Tuning a nanobody against a DUF4325 protein

A helical methionine, with acidic and basic side chains around it, marked the site bound by a nanobody in models of a DUF4325 domain-containing protein from Pseudomonadota. Every structure and change in binding described here was computed, and none was measured. Residues are numbered sequentially along each chain, not by an antibody scheme.

Target: MSNKVICIAKNYSDTPAGRYYSDGSFSGERFREEFLYPALKDNEHVEINLDGTLGLGSSFLEEAFGGLIREKGMCLDDIKMKLEIISQRAVYKNRIWEYLEEAQLEKDR

Starting nanobody: QLQLVESGGGLVQAGGSMRLSCAASRNIEGFLVGWHRQAPGKQRELVAKIFRKLTLYADSVKGRFTISRDNTKNTVYLQMNSLKVEDTAVYYCAAIDFAENKKYWGQGTQVTVSS

In silico complex, binder last:
């Protein structure tokens, strides 16, 4: 069984921000392309821990997670099989899953 | 709230078979349900999980274990064949409700495989 744990604050940035590579060094696009998608591709289970960040903006979260479907072509059911979000703040978990749901609905249009 | 109750564990000889049941207190259609196990002194590990038509198995149990669900009985099963002493553990059922983003655990059932 392959299992990967990524703590955003420790393994990426405690201040991630922005949507695209052009927005800064710790954007959602960069996190998705260099950390999140490779982990999901290479492992049977992936935990993303959000604790320790000084804040998580909507552009960062939507690009990192919604982009799994929009840009990388994953489907929501496969993401549900593989991805677990760890956060003391339920609002971030709920937003991530809402972004994933919305991306799937757009893909199905 | 959701309650999960595992049953079917016990003592079995190596090479034998056993079926575990995870009975849920309400409808779990649409939930991701998994079996985990924990041997003494070891960390809890995933054994198998099921979501809709998708299944996934740990490498150590592929070909020997089968996870299935019966939504009319709100029950998920783990059929364990060709059991090895290394399969001895407490087996736990876990379920994820994506509508509420909550994870639930059962209390576990002991499986002991004797040589």
């Amino acid at each position: 069984m392959s299992n990967k744990v990524i703590c955003i604050a420790k393994n990426y940035s405690d201040t991630p921000a922005g949507r695209y590579y052009s927005d800064g060094s710790f954007s959602g696009e960069r996190f998705r392309e260099e950390f999140l998608y490779p982990a999901l591709k290479d492992n049977e289970h992936v935990e993303i821990n959000l604790d320790g960040t000084l804040g998580l903006g909507s552009s960062f979260l939507e690009e990192a997670f919604g982009g799994l479907i929009r840009e990388k072509g994953m489907c929501l059911d496969d993401i549900k099989m593989k991805l677990e979000i760890i956060s003391q703040r339920a609002v971030y978990k709920n937003r991530i899953w809402e972004y994933l749901e919305e991306a799937q609905l757009e893909k199905d249009r | 709230q959701l309650q999960l109750v595992e049953s079917g564990g016990g003592l079995v000889q190596a090479g034998g078979s056993m079926r575990l049941s995870c009975a849920a207190s309400r409808n779990i259609e649409g939930f991701l349900v998994g079996w985990h196990r924990q041997a003494p002194g070891k960390q809890r590990e995933l054994v198998a999980k099921i979501f809709r038509k998708l299944t996934l198995y740990a490498d150590s149990v592929k070909g020997r274990f089968t996870i299935s669900r019966d939504n009319t009985k709100n029950t998920v099963y783990l059929q364990m064949n060709s059991l090895k002493v290394e399969d001895t553990a407490v087996y736990y059922c876990a379920a994820i409700d994506f509508a509420e983003n909550k994870k639930y655990w059962g209390q576990g059932t002991q499986v002991t495989v004797s040589s």

That methionine, M81, lay against the nanobody's L32 in CDR1 and K49, F51 and L54 in CDR2. To one side, CDR2 and the framework met the target's M1, E44 and H45, while CDR3 reached its K80, E84, N94 and W97. Each candidate was made from the best design so far and compared with it.

L56R, in CDR2, was predicted to be neutral. The leucine had rested against target E44, whereas arginine formed a salt bridge with it and touched M81. The nanobody's K49 also gained a hydrogen bond to the E44 backbone, and its D59 no longer sat near the like charge of E44. These attractive-looking changes brought no net benefit, and the starting design stayed.

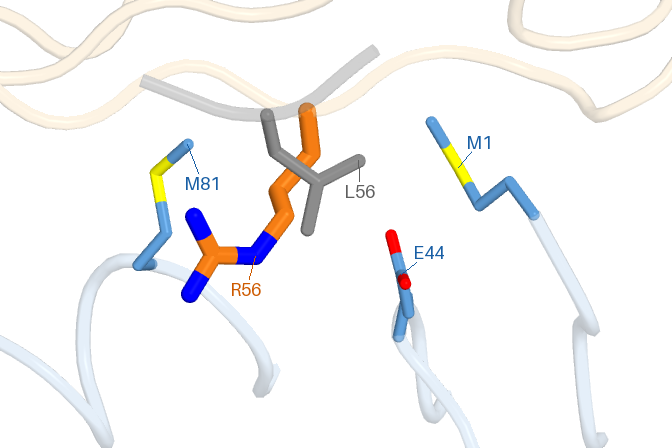
L56R beside target M1, E44 and M81, with the old side chain gray, the new one orange and target residues blue. Dashes in these pictures mark polar contacts in a single prediction; some don't hold up in repeat predictions, and the text doesn't count them.

L54E, A58W, N101F and K103S together scored far below the starting design. No reliable binding arrangement emerged, leaving only the old contacts to reason from. The mutations removed the side chains that bonded to target N94 and E84 and put a negative charge where L54 had touched target D77, any of which could have hurt.

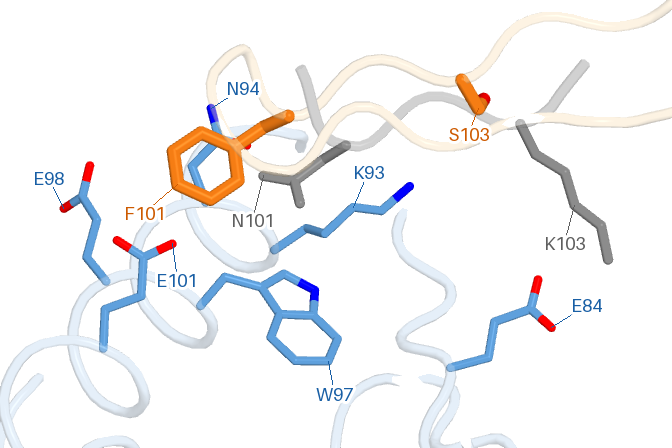
N101F and K103S with the target's E84, K93, N94 and W97.

K49M with N101W gave a large predicted loss, and the nanobody could not be placed with confidence. K49 had donated hydrogen bonds to target H45 and the M81 backbone, which a methionine side chain cannot do. Tryptophan may also have been too bulky for the place N101 held beside target N94 and W97.

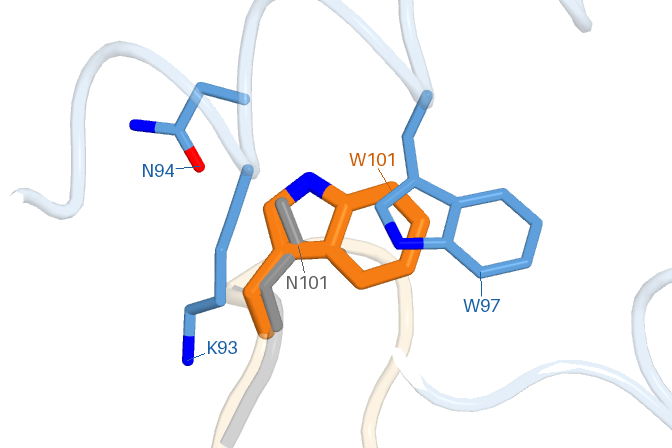
N101W, laid onto the earlier design's pose, near target K93, N94 and W97.

For T55I with L56A, the predicted effect was strongly positive. Position 55 only grazed target M81 before and after, while alanine traded leucine's packing on E44 for light contact with M1, E44 and M81. The nanobody's K49 gained the bond to the E44 backbone, and its D59 escaped the nearby like charge, but both had happened with L56R to no benefit. Perhaps a small residue at 56 let CDR2 settle closer. Both mutations were carried forward.

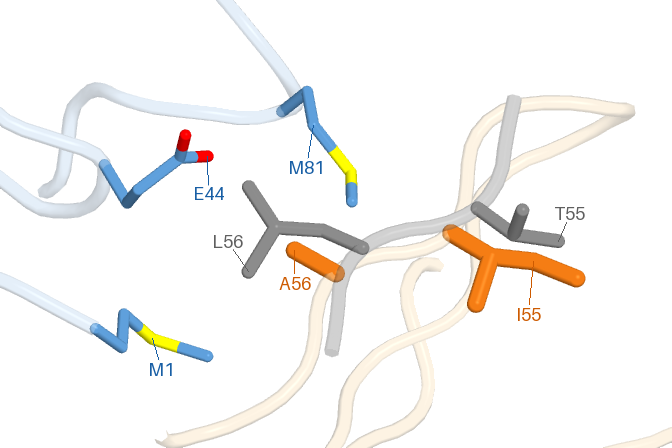
L56A and T55I with target M1, E44 and M81.

L54R was predicted to improve binding and was kept. Arginine preserved leucine's packing against target D77 and M81 and added a salt bridge to D78, while the nanobody's K103 gained packing on target E84. A long aliphatic stem with a positive tip plausibly suited this spot, where a methionine adjoined acidic residues.

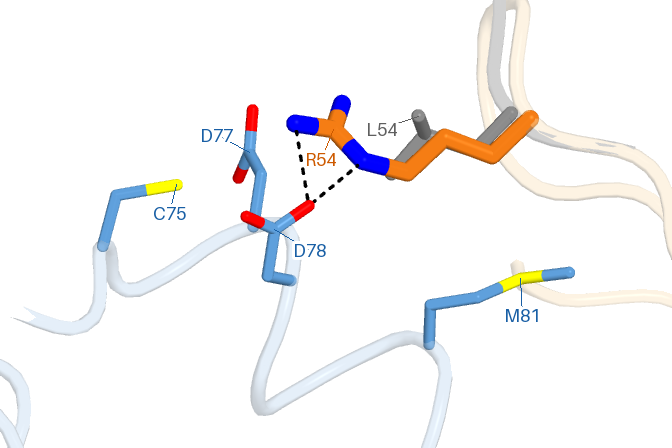
L54R with target D77, D78 and M81.

I55M scored level with the best design so far. Methionine, like isoleucine, only brushed target M81, so its extra reach apparently found nothing to use. Isoleucine stayed.

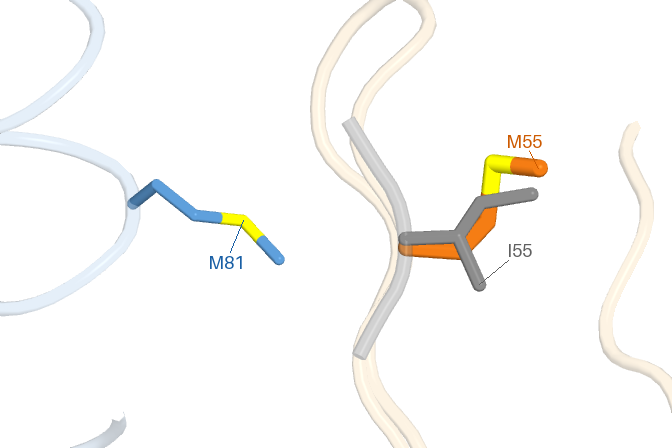
I55M next to target M81.

I55N left predicted binding essentially unchanged and was not adopted. The polar amide made the same marginal contact with target M81. This indifference at 55 suggested that L56A had driven the earlier paired gain, although it was never tested alone.

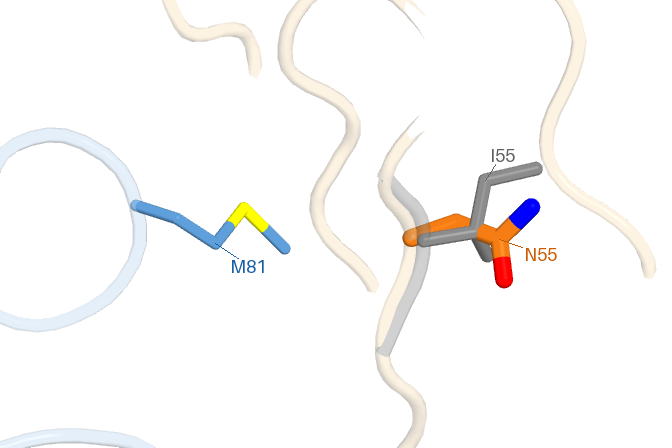
I55N next to target M81.

The combination of K53G, R54L, I55T and A56L was predicted to be strongly deleterious. It amounted to the starting design with glycine at 53, a position without lasting target contact. The salt bridge to target D78 disappeared, and the nanobody's D59 again approached target E44. Its L46 lost packing on target H45, and its K49 and Y57 lost hydrogen bonds to the backbones of E44 and M1, respectively. Undoing the earlier gains seemed explanation enough.

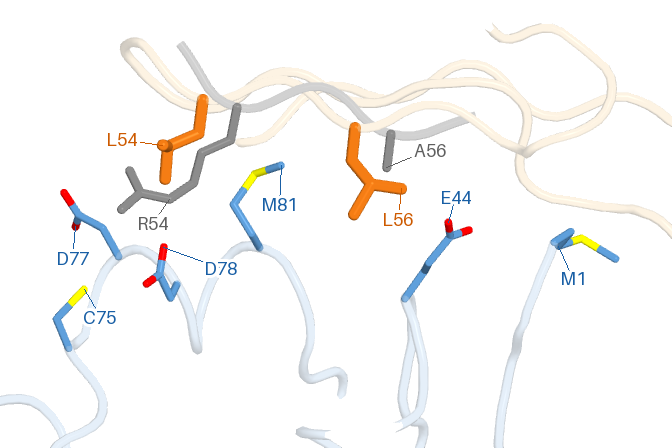
R54L and A56L with target M1, E44, D77, D78 and M81.

A candidate carrying F51Y, R52A, R54K and N101D scored below the best design so far. Tyrosine added a hydrogen bond to target D77, and lysine maintained the salt bridge to D78. However, alanine gave up the salt bridge from R52 to D77, and D101 left target W97 while contacting K93 and N94. Those losses may have outweighed the new bond.

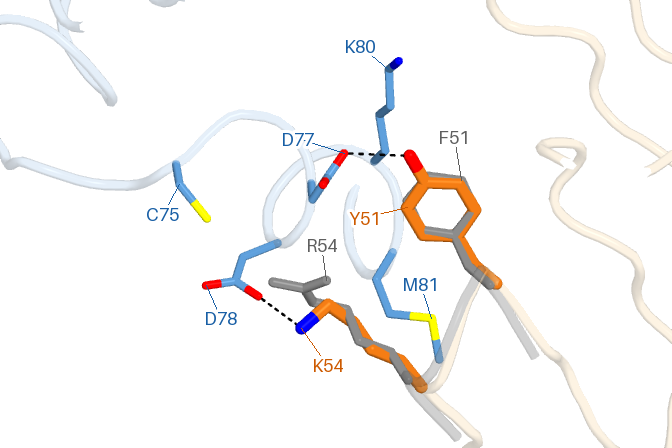
R54K and F51Y with target D77, D78, K80 and M81.

K49W, I55L, F98E and N101Y were predicted to impair binding severely, and yielded no trustworthy model of the complex. Tryptophan could hardly have reproduced the hydrogen bonds from K49 to target E44, H45 and M81. Glutamate removed the ring that had lain against target K80 and W97, and tyrosine replaced the amide bonded to N94. Their separate costs could not be resolved.

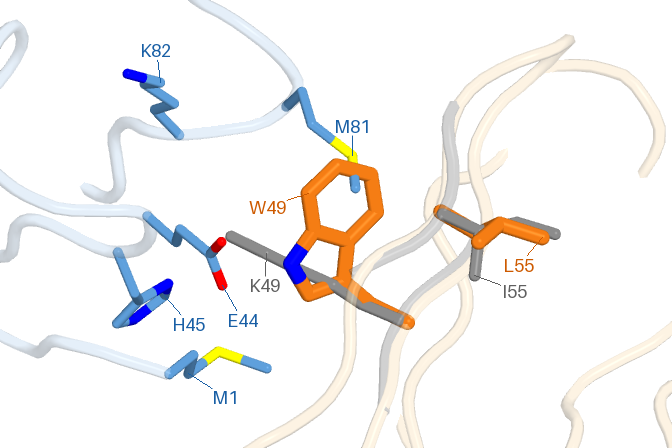
K49W and I55L, laid onto the earlier design's pose, near target M1, E44, H45 and M81.

F31D, F51Y, K53D and R54M produced a predicted gain, and all were carried forward. Y51 retained the ring's packing against target D77, K80 and M81 and added a hydrogen bond to D77. M54 still lay against D77 and M81 but gave up the D78 salt bridge, which was evidently dispensable in this combination. The nanobody's R52 no longer sat close to the like charge of target K80, though its F98 lost contact with W97. Neither new aspartate touched the target steadily. The tyrosine hydroxyl was a tempting explanation, but F51Y had also appeared in a losing candidate, and no mutation could be credited alone.

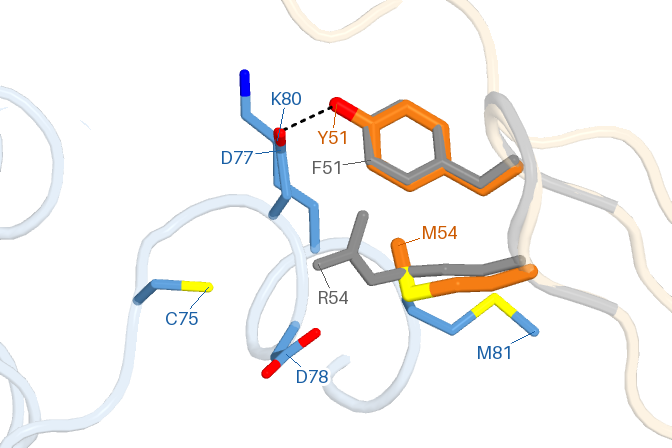
F51Y and R54M with target D77, D78, K80 and M81.

Y51F, R52K, F98Y and N101V were together predicted to be neutral, and none was kept. Phenylalanine lost the hydrogen bond to target D77, while K52 preserved the salt bridge there. Y98 bonded to the target's K80 backbone and regained W97, V101 packed on K93, N94 and W97 without hydrogen bonding, and the nanobody's I96 met target E84. Gains and losses may simply have cancelled.

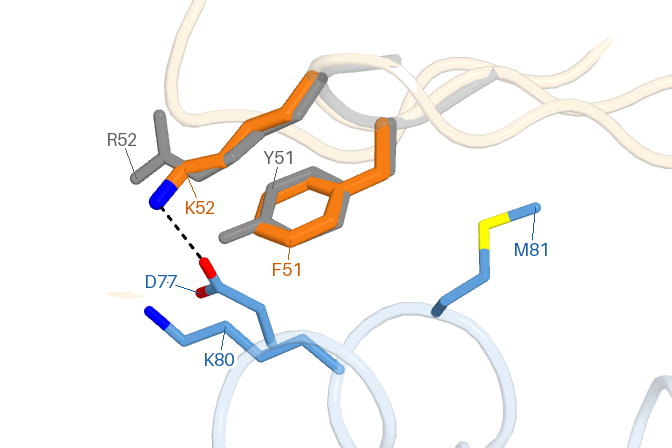
Y51F and R52K with target D77, K80 and M81.

With K49F, Y57Q, E100Y and N101T, the predicted effect was strongly negative, and the binding geometry became uncertain. Y57 had bonded to target M1 through its backbone, and E100 had scarcely reached N94. Suspicion therefore fell more on the loss of K49's hydrogen bonds, and possibly on the change at 101 beside target K93, N94 and W97.

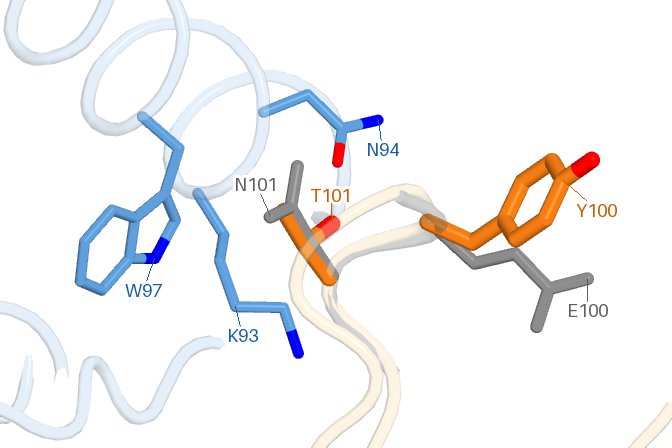
N101T and E100Y, laid onto the earlier design's pose, near target K93, N94 and W97.

K49R, R52K, Y57W and E100G scored far below the best design so far. Yet R49 kept lysine's hydrogen-bond partners, K52 still paired with target D77, and W57 held the backbone bond to M1. G100 lost a faint contact with target N94, the neighboring N101 lost its backbone bond to K93 and its packing on W97, and A56 came away from M1. Glycine may have loosened CDR3, but the contacts did not fully explain so large a drop.

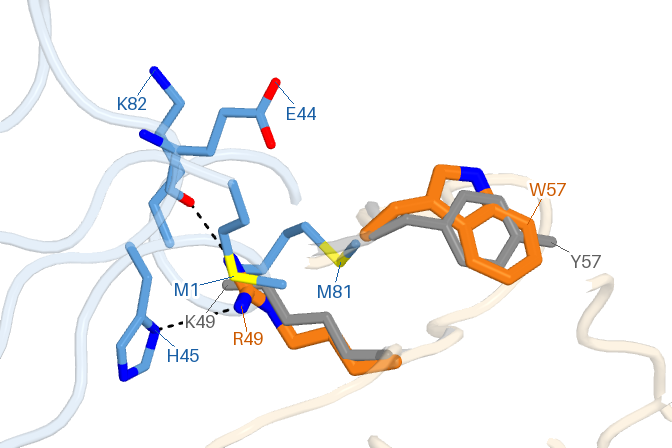
K49R and Y57W with target M1, E44, H45 and M81.

Y51Q alone caused a large predicted loss, with no dependable placement on the target. Tyrosine had spread across target D77, K80 and M81 and hydrogen-bonded to D77. Glutamine can also form hydrogen bonds but lacks a broad aromatic face. Since phenylalanine had served here in well-defined complexes, the ring probably mattered more than the hydroxyl.

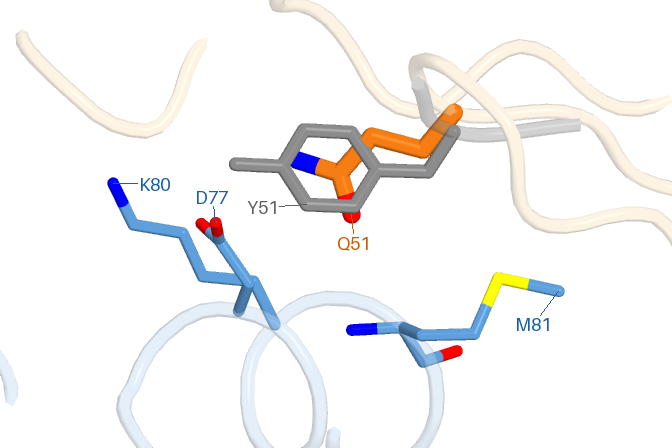
Y51Q, laid onto the earlier design's pose, near target D77, K80 and M81.

L32R with K49V was predicted to impair binding and was set aside. R32 kept leucine's contact with target M81 and added a hydrogen bond to its backbone. V49 still touched M81 but lost lysine's hydrogen bonds and its packing on M1. The nanobody's A56 also left M1, and its N101 lost the backbone bond to target K93. Arginine may have taken over part of the lysine's job, which would fit a milder loss than in other candidates mutated at 49.

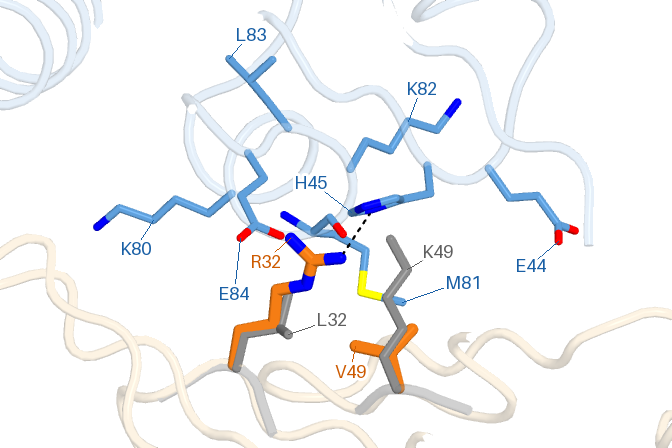
L32R and K49V with target E44, H45, K80 and M81.

The best design overall carried F31D, F51Y, K53D, L54M, T55I and L56A relative to the start, and scored far above it in predicted binding, with a confidently modelled interface.

Final nanobody: QLQLVESGGGLVQAGGSMRLSCAASRNIEGDLVGWHRQAPGKQRELVAKIYRDMIAYADSVKGRFTISRDNTKNTVYLQMNSLKVEDTAVYYCAAIDFAENKKYWGQGTQVTVSS

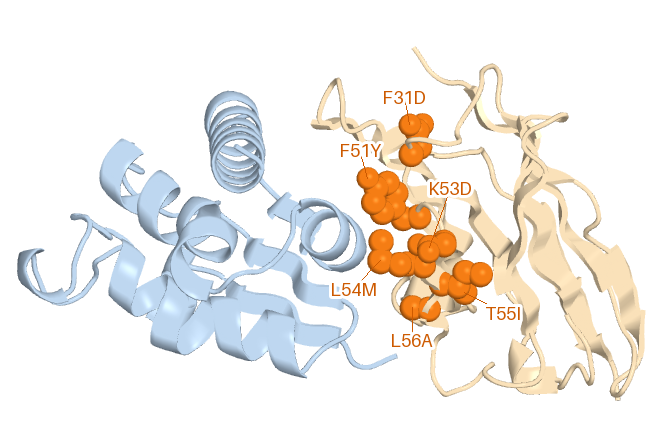
The whole final complex, with the target pale blue, the nanobody pale orange and side chains that differ from the start as orange spheres.

The predictions favored a binder that surrounded target M81 with nonpolar surface from positions 32, 49, 51 and 54 while satisfying the polar groups nearby. The clearest preference was for an aromatic ring at 51, either tyrosine or phenylalanine. Lysine at 49 appeared important for bonding to target H45 and the E44 and M81 backbones: every replacement, even arginine, came with a predicted loss, though always alongside other mutations. Position 54 suited a long side chain such as arginine or methionine, 52 a positive charge facing target D77, and 56 apparently a small residue beside M1 and E44, while 55 was tolerant.

In CDR3, the favored designs had an aromatic residue at 98 against target K80, a compact one at 101 beside N94 and W97, and lysine at 103 paired with E84. The predictions argued against removing the ring at 51 and, less directly, against replacing K49 or adding bulk at 56 or 101. They also cautioned against trusting a new salt bridge on sight, since one to target D78 accompanied a predicted gain and one to E44 did not.